Interviewer: The target is a bacterial phytanoyl-CoA dioxygenase family protein.

Target sequence: MTAGNEDKLRLLKAEYDRDGFVVVRGFLSDAEVRELRIRALPLADRMTSQDHGAGKYKNVIKSLHHYDGYLDAQLKSGKHVQFLEQLLGGEVAGLSVAWFGRPEGDLQGIGPHIDALGREGDSKGGVTIWFALDPVNIKNGCLQYLSGSHREEYANVMPIPNIDQESTDVIAAELEPGDAVVHSARTVHWSGGNHSDEPRDAVSFFYSCPSDSAERQASGFH

Starting nanobody, numbered sequentially: QLQLQESGPGLVKPSETLSLTCTVSGGSVSSRESFWGWIRQPPGKGLEWIGHIYYTGYTIYNPSLENRVTISVDTSKNQFSLKLSSVTAADTAVYYCARGDFLFRNFRGNYFDYRGQGTLVTVSS

In silico complex, binder last:
Amino acid sequence: MTAGNEDKLRLLKAEYDRDGFVVVRGFLSDAEVRELRIRALPLADRMTSQDHGAGKYKNVIKSLHHYDGYLDAQLKSGKHVQFLEQLLGGEVAGLSVAWFGRPEGDLQGIGPHIDALGREGDSKGGVTIWFALDPVNIKNGCLQYLSGSHREEYANVMPIPNIDQESTDVIAAELEPGDAVVHSARTVHWSGGNHSDEPRDAVSFFYSCPSDSAERQASGFH
Amino acid sequence: QLQLQESGPGLVKPSETLSLTCTVSGGSVSSRESFWGWIRQPPGKGLEWIGHIYYTGYTIYNPSLENRVTISVDTSKNQFSLKLSSVTAADTAVYYCARGDFLFRNFRGNYFDYRGQGTLVTVSS
Repeated sequence: MTAGNEDKLRLLKAEYDRDGFVVVRGFLSDAEVRELRIRALPLADRMTSQDHGAGKYKNVIKSLHHYDGYLDAQLKSGKHVQFLEQLLGGEVAGLSVAWFGRPEGDLQGIGPHIDALGREGDSKGGVTIWFALDPVNIKNGCLQYLSGSHREEYANVMPIPNIDQESTDVIAAELEPGDAVVHSARTVHWSGGNHSDEPRDAVSFFYSCPSDSAERQASGFH
Repeated sequence: QLQLQESGPGLVKPSETLSLTCTVSGGSVSSRESFWGWIRQPPGKGLEWIGHIYYTGYTIYNPSLENRVTISVDTSKNQFSLKLSSVTAADTAVYYCARGDFLFRNFRGNYFDYRGQGTLVTVSS
């Protein structure tokens, strides 16, 4: 790693530690975005058409790695895995690949929440890397974050009550295809509906990470 | 240079099966970067998506039609087809075969960026 690359990683790590999330521009090439679309969209389309069940967010399909070998390989050993380990200073273990869709006319957003990890919604030690497959903005349901919220304890309920979504601490993660946002499972986030006339797709990878491994990072290991 | 050509009977009797074939030239029905589908336009109405098939073989159908529709691929002839069973006069429409392309972010219509000229199918005694 060159000195310039170490400086970039140091700045990203500082931003992540401060805010509970960080945007990484141009993470995926156009070809890598295309491959994710080719792999994920047919699965997501099939599963949403078969599972019209009572799920609160029908255009979110989790655990795609069970159904596609490329997505499973990316979860285990994709280039973002090494990046996350460098960012967090510890090993990560893959939990899920998910598709996050917002078709045209899907005006239902996802309210403020933290990501559950394991039994009873423990969010400690989790990280998500979320890849835009399309342009993502407030109009079509980008992720919005309460900056710094990862330092507080929140109940694992959806929506978390009394979140001031108009606070000056709210940051909208507007992305271009191939950009990523990385967020701690502890960070309060939400997304609006799609008020544009175009569909908007994203694929995320969810990991357990060093917050449960804070012992490796802070105590006894320095 | 992609060309899609619909073929099949223009007249179908009520209760029978409408059967259309799309012949693809200038491209491959087995391309991982494309998906193939059918749309229709009843007289005086807008376009209605019928369904499509992905390179994986997965088929997705319009819920209003799903009990009556089958889309399949014949890679040896570079064709894909539509069968719509138990037709009524309401199924009279211009039918188009179409391609969607994962290389383009298709933000319009039913994710299709190219379609054939269309063929009129009339359901009549």

Designer: Nothing here has been made or measured; structures and binding effects alike are predictions.

Interviewer: Does changing the binder's Ile60 to Val, in CDR2, tighten binding?

Designer: Yes, tighter binding is predicted. Isoleucine rests against the target's helical Asp45, Arg46 and Ser49, while valine keeps only Asp45. The contacts don't explain the gain, though a smaller side chain may let the loop settle better. Val60 enters the working design.

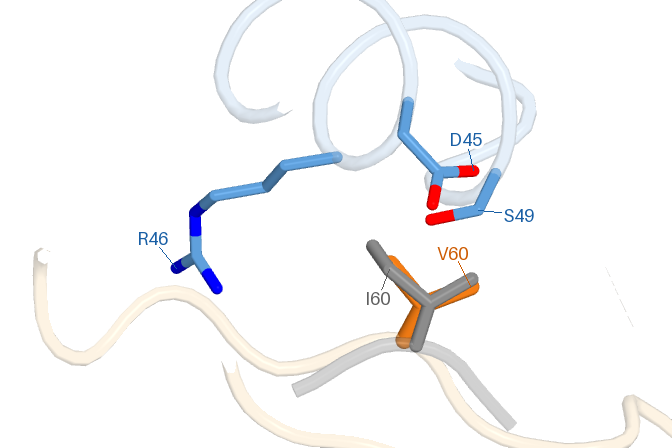
Binder Ile60 to Val, with the old side chain gray, the new one orange, and target Asp45, Arg46 and Ser49 blue. Throughout, dashed lines are the polar contacts of just the one model drawn; some don't hold up in repeat predictions, and the text doesn't count them.

Interviewer: With Tyr54 to Val, also in CDR2, does the binder still hold on as well?

Designer: No, its predicted hold is far weaker. Tyrosine lies against target Pro42 and Asp45 and hydrogen-bonds to the aspartate. Valine has neither its reach nor its hydroxyl, and the mutant finds no reliable placement. Tyr54 stays.

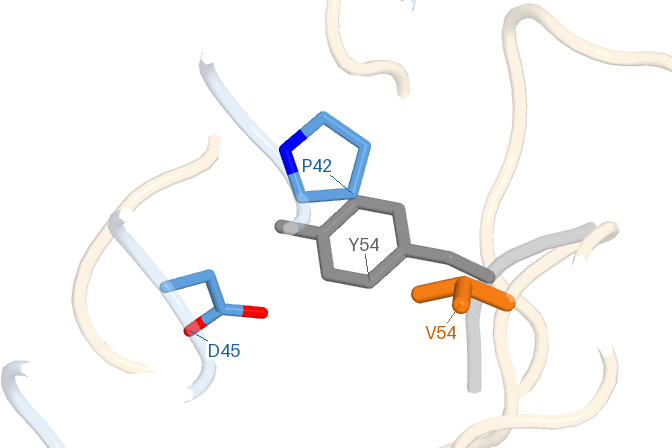
Binder Tyr54 to Val, beside target Pro42 and Asp45.

Interviewer: Judge Asn106 to Arg, in the binder's CDR3: does binding drop?

Designer: No, it is predicted to climb. Asparagine only grazes target Pro199; arginine brushes Arg37 and Glu198 too, although binder Leu103 loses its packing against Arg37. A long, positive side chain may suit the acidic loop around Glu198. Arg106 is carried forward.

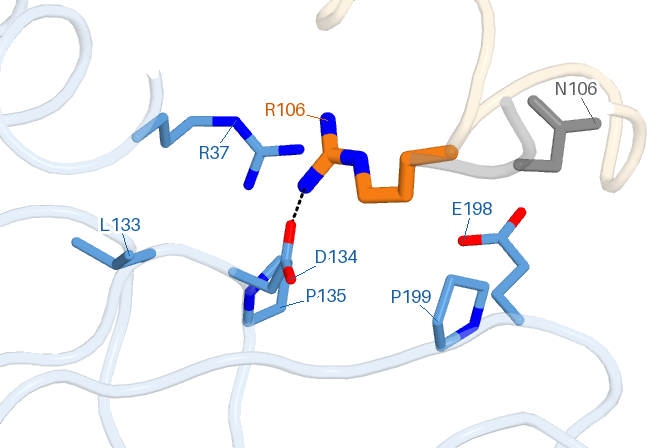
Binder Asn106 to Arg, with target residues including Arg37, Glu198 and Pro199.

Interviewer: Would the neighboring mutation, Phe107 to Gly, disrupt binding?

Designer: No, modelled binding looks undisturbed. The ring has no lasting target contact here, so there is probably little to lose, and glycine only skims the target's loop residues Asp197 and Pro199. The working design keeps Phe107.

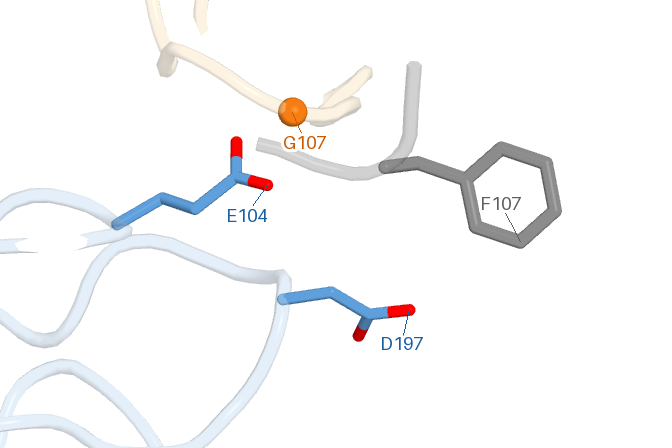
Binder Phe107 to Gly near target Glu104 and Asp197, with the old binder overlaid on the new pose.

Interviewer: Is binding impaired by returning the binder's Val60 to Ile?

Designer: Yes, severely, in the prediction. Valine packs against target Asp45, whereas isoleucine merely brushes Asp45 and Ser49. Binder Tyr58 gains a hydrogen bond to target Ser49 but comes off Pro42, binder His52 loses its bond to Asp45, and binder Arg32 leaves target Ile38. The extra carbon seems to shift the wider interface. Val60 stays.

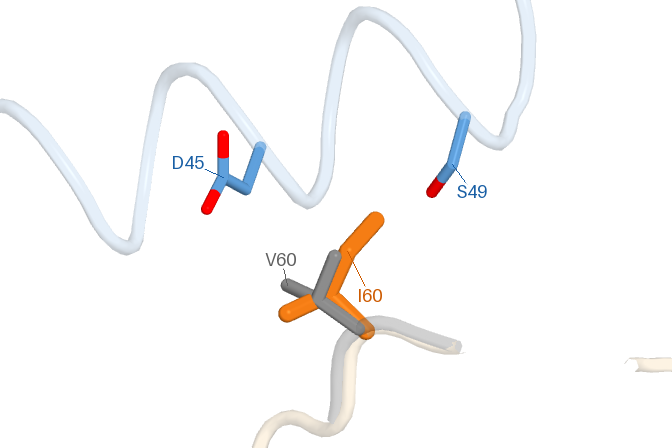
Binder Val60 to Ile near target Asp45 and Ser49, with the old binder overlaid on the new pose.

Interviewer: Does Phe102 to Leu, in CDR3, give tighter binding than the working design?

Designer: Yes, it is expected to bind more tightly. Both residues hydrogen-bond through their backbone to target Arg37 and lean on Pro42, but leucine gives up the contact with Ile38. A smaller, flexible hydrophobic group may fit this helix more comfortably than a ring. Leu102 is adopted.

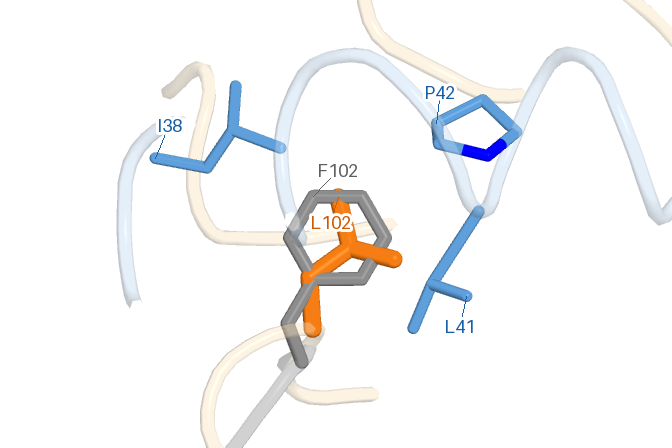
Binder Phe102 to Leu, beside target Ile38, Leu41 and Pro42.

Interviewer: Does the binder hold on as well with Tyr58 to Ile, in CDR2?

Designer: Yes, just as well, by prediction. Isoleucine covers the same target residues, Pro42, Leu43 and Arg46, and binder Val60 picks up Arg46. Hydrophobic coverage appears to matter more here than aromaticity. With no clear gain, Tyr58 remains.

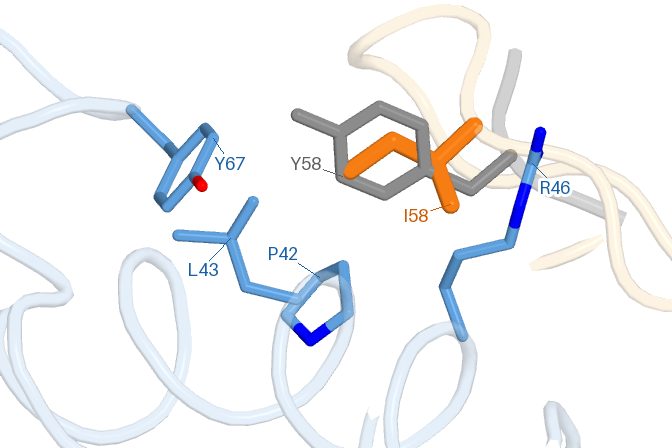
Binder Tyr58 to Ile, with target Pro42, Leu43, Arg46 and Tyr67.

Interviewer: Judge a mutant spanning all three CDRs, with Arg32 to Lys, Tyr54 to Asn and Leu103 to Met: does binding drop?

Designer: Yes, predicted binding drops steeply, with no trustworthy pose. In the working design, Arg32 forms a salt bridge with target Glu35 and rests on Ile38, Tyr54 engages target Pro42 and Asp45, and Leu103 lies against target Arg34. Losing the tyrosine is a plausible cause, given the valine result, but the effects can't be separated. None is kept.

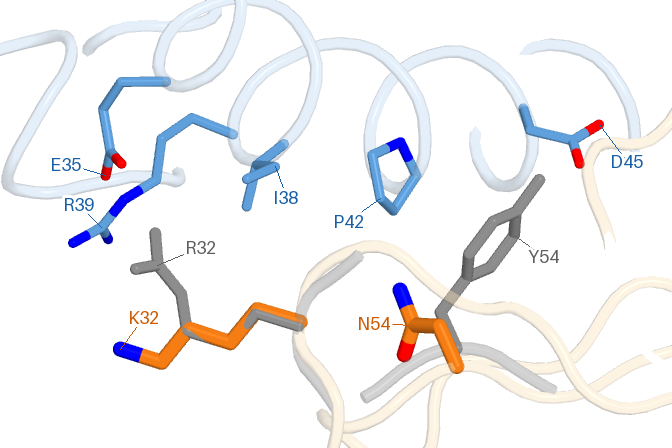
Binder Arg32 to Lys and Tyr54 to Asn, overlaid on the earlier pose, with target Glu35, Ile38, Arg39, Pro42 and Asp45.

Interviewer: Does His52 to Lys, in CDR2, make the binder stick better?

Designer: No, computed binding stays roughly where it is. The hydrogen bond to target Asp45 becomes a salt bridge, binder Tyr58 bonds to the backbone of target Tyr67, and binder Arg106 pairs with target Glu104. However, binder Leu102 loses its backbone bond to target Arg37, so gains and losses may cancel. His52 stays.

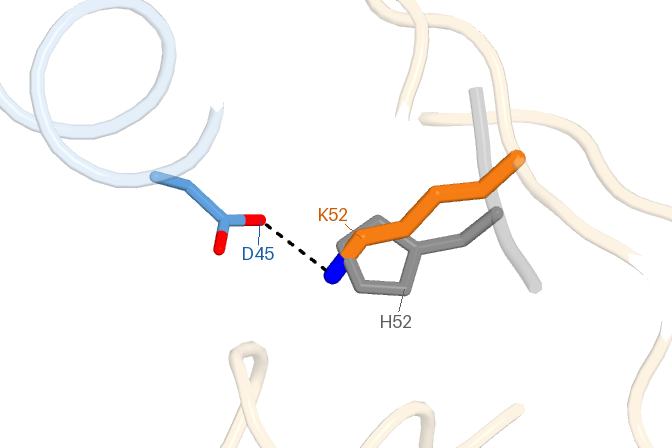
Binder His52 to Lys, beside target Asp45.

Interviewer: Would Arg106 to Lys, in CDR3, disrupt binding?

Designer: No, it looks undisturbed in the prediction. Arginine now sits against target Leu41, while lysine just reaches target Glu198. Their shared length and charge may matter more than either contact. The working design retains Arg106.

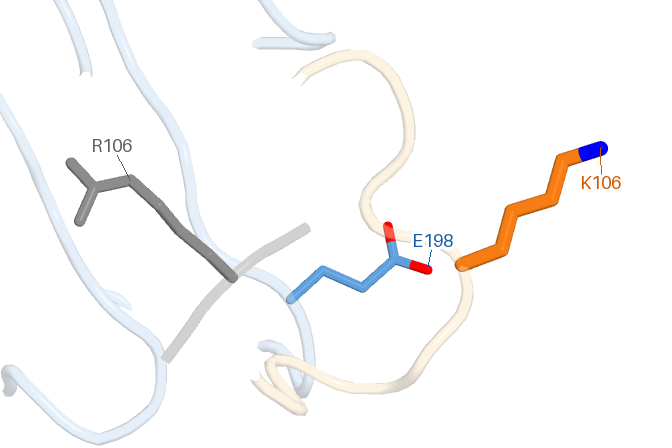
Binder Arg106 to Lys near target Glu198, with the old binder overlaid on the new pose.

Interviewer: Is binding impaired by combining Thr56 to Ala in CDR2 with Phe104 to Asp and Arg108 to His in CDR3?

Designer: Yes, it is predicted to be impaired. Ala56 loses threonine's faint contact with target Pro42, and neither residue at 108 engages the target steadily. Asp104 makes a backbone hydrogen bond to target Arg37, which phenylalanine only grazes, and binder Val60 gains target Arg46. These contacts don't account for the decline, and all three mutations are dropped.

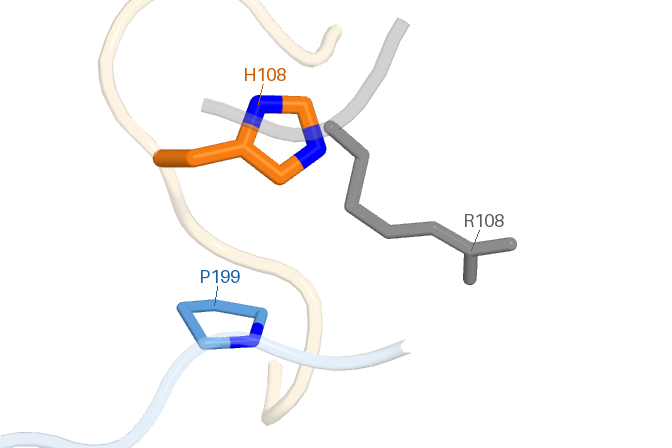
Binder Arg108 to His near target Pro199, with the old binder overlaid on the new pose.

Interviewer: Does the CDR3 mutant Leu103 to Asp bind more tightly?

Designer: No, predicted binding is far weaker, and no dependable pose emerges. Leucine packs against target Arg34. An acid might seem a natural partner for arginine, but this spot probably relies on nonpolar contact with its long carbon stem. Leu103 stays.

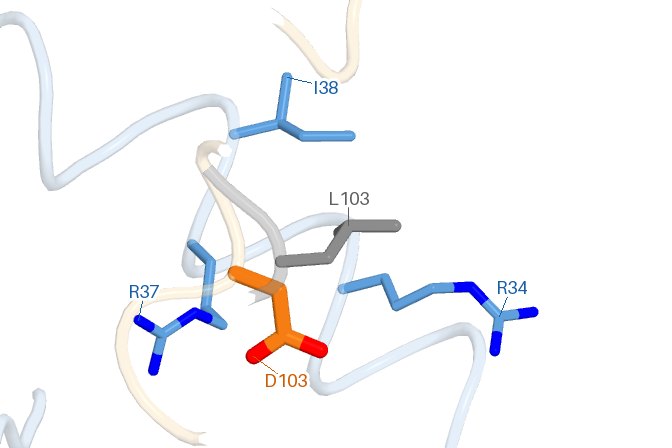
Binder Leu103 to Asp, overlaid on the earlier pose, with target Arg34, Arg37 and Ile38.

Interviewer: Does the binder keep its hold with Tyr54 to Leu?

Designer: No, it is expected to hold on far less well, and its placement becomes uncertain. Leucine is larger than valine, yet still offers no flat ring for target Pro42 and no hydroxyl for Asp45. Hydrophobicity alone seems insufficient, so Tyr54 remains.

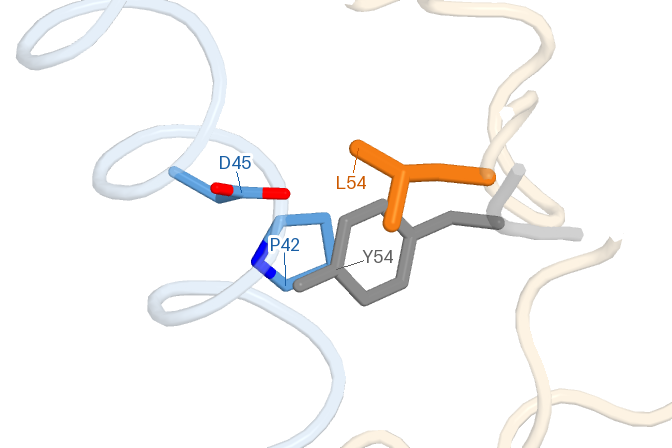
Binder Tyr54 to Leu, beside target Pro42 and Asp45.

Interviewer: Judge Thr59 to Phe in CDR2, together with Arg105 to Asn and Arg108 to Leu in CDR3: does binding drop?

Designer: Yes, computed binding drops sharply, leaving no convincing pose. Beforehand, Thr59 only brushes target Arg46, Arg105 skims target Arg37, Glu198 and Pro199, and Arg108 has no stable partner. Such light contacts explain little. Removing two positive charges near an acidic loop may hurt, as may the added ring. The working design is unchanged.

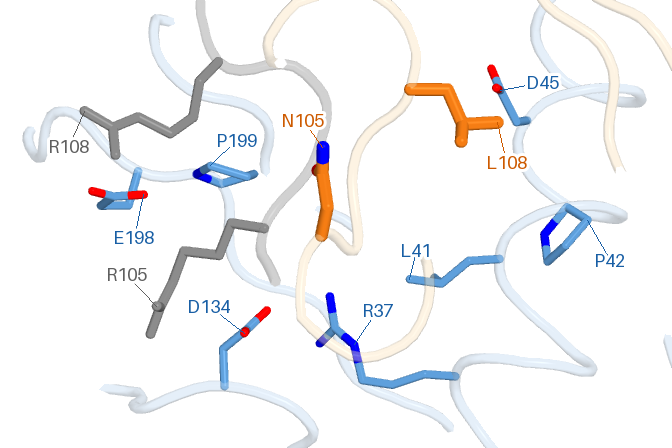
Binder Arg108 to Leu and Arg105 to Asn, overlaid on the earlier pose, with target residues including Arg37, Leu41, Asp45 and Glu198.

Interviewer: Do Asp101 to Asn, Phe104 to Ser and Phe107 to Gly, all in CDR3, make the binder stick better?

Designer: Yes, together they improve predicted binding. Position 101 has no steady contact either way. Ser104 turns a glancing contact with target Arg37 into a backbone hydrogen bond. Phe107 by now rests on target Asp45, whereas glycine just brushes Arg37. Binder Arg106 and Arg108 gain salt bridges to target Glu104 and Asp201, respectively. A less bulky, less acidic loop may position its arginines better, though no single mutation can take the credit. All three are kept.

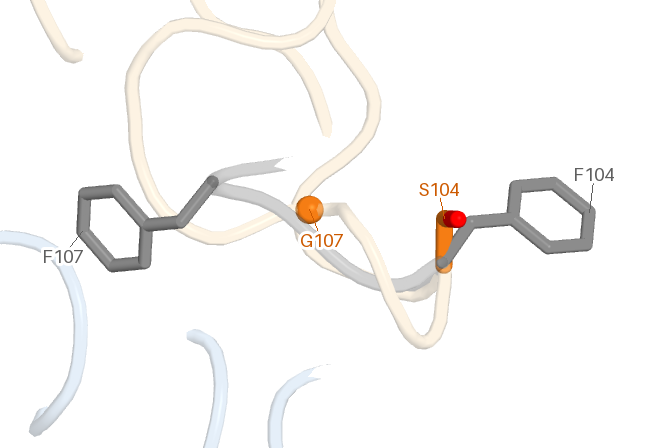
Binder Phe107 to Gly and Phe104 to Ser, with the old binder overlaid on the new pose.

Interviewer: Would Leu102 to Tyr, in the same loop, disrupt binding?

Designer: Yes, the predicted disruption is large. Tyrosine keeps the backbone bond to target Arg37 and adds packing against Ile38 and Leu41 to that on Pro42. But binder Ser104 loses its bond to Arg37, and binder Arg106 loses both target Glu104 and its bond to the backbone of Asp197. The ring seems to gain contact at its neighbors' expense. Leu102 stays.

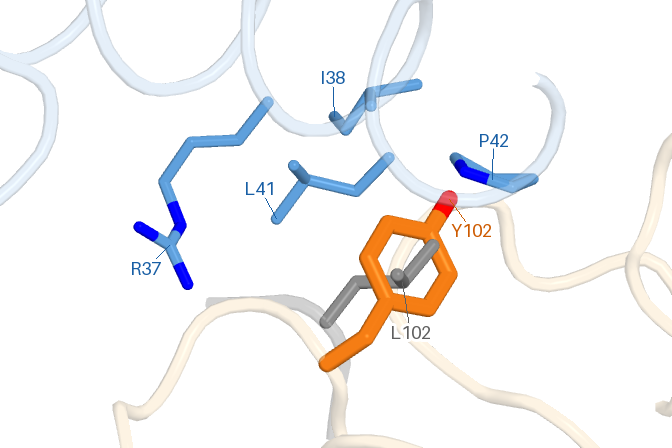
Binder Leu102 to Tyr, with target Arg37, Ile38, Leu41 and Pro42.

Interviewer: Which design comes out best overall?

Designer: The one carrying Ile60 to Val, Asp101 to Asn, Phe102 to Leu, Phe104 to Ser, Asn106 to Arg and Phe107 to Gly. It is predicted to bind far better than the starting nanobody, with a confidently modelled interface.

Final sequence: QLQLQESGPGLVKPSETLSLTCTVSGGSVSSRESFWGWIRQPPGKGLEWIGHIYYTGYTVYNPSLENRVTISVDTSKNQFSLKLSSVTAADTAVYYCARGNLLSRRGRGNYFDYRGQGTLVTVSS

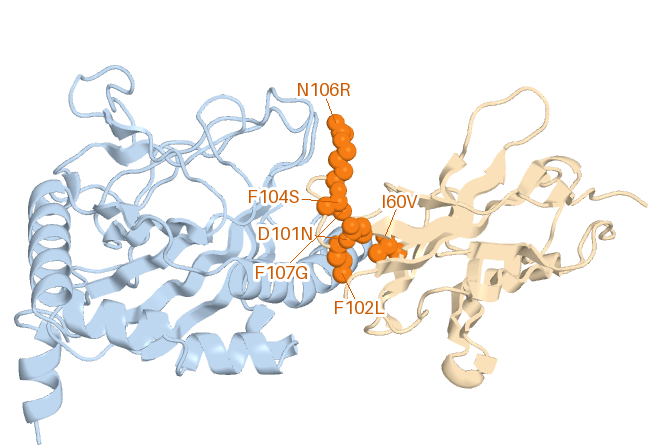
The whole final complex, with the target pale blue, the binder pale orange, and side chains that differ from the start as orange spheres.

Interviewer: What does this target want from a binder?

Designer: Along the target's helical face, the predictions favor a ring and hydroxyl at binder position 54, a hydrogen-bond donor such as His or Lys at 52, and hydrophobic coverage from Tyr or Ile at 58. Together these engage target Pro42, Leu43, Asp45 and Arg46. Binder Tyr55 and the nonpolar Leu103 cover target Ile38, while binder Arg32 and Glu33 pair with target Glu35 and Arg34, though of these four only Leu103 is mutated alone.

In CDR3, they favor Leu102 and Ser104 offering their backbones to target Arg37, and a positively charged loop whose Arg105, Arg106 and Arg108 meet target Glu198, Glu104 and Asp201, respectively.

They disfavor aliphatic replacements for binder Tyr54, an acid at 103 and, less certainly, removing CDR3's positive charges. They also warn against adding bulk merely to gain contact: valine fares better than isoleucine at 60, and leucine better than either aromatic residue at 102.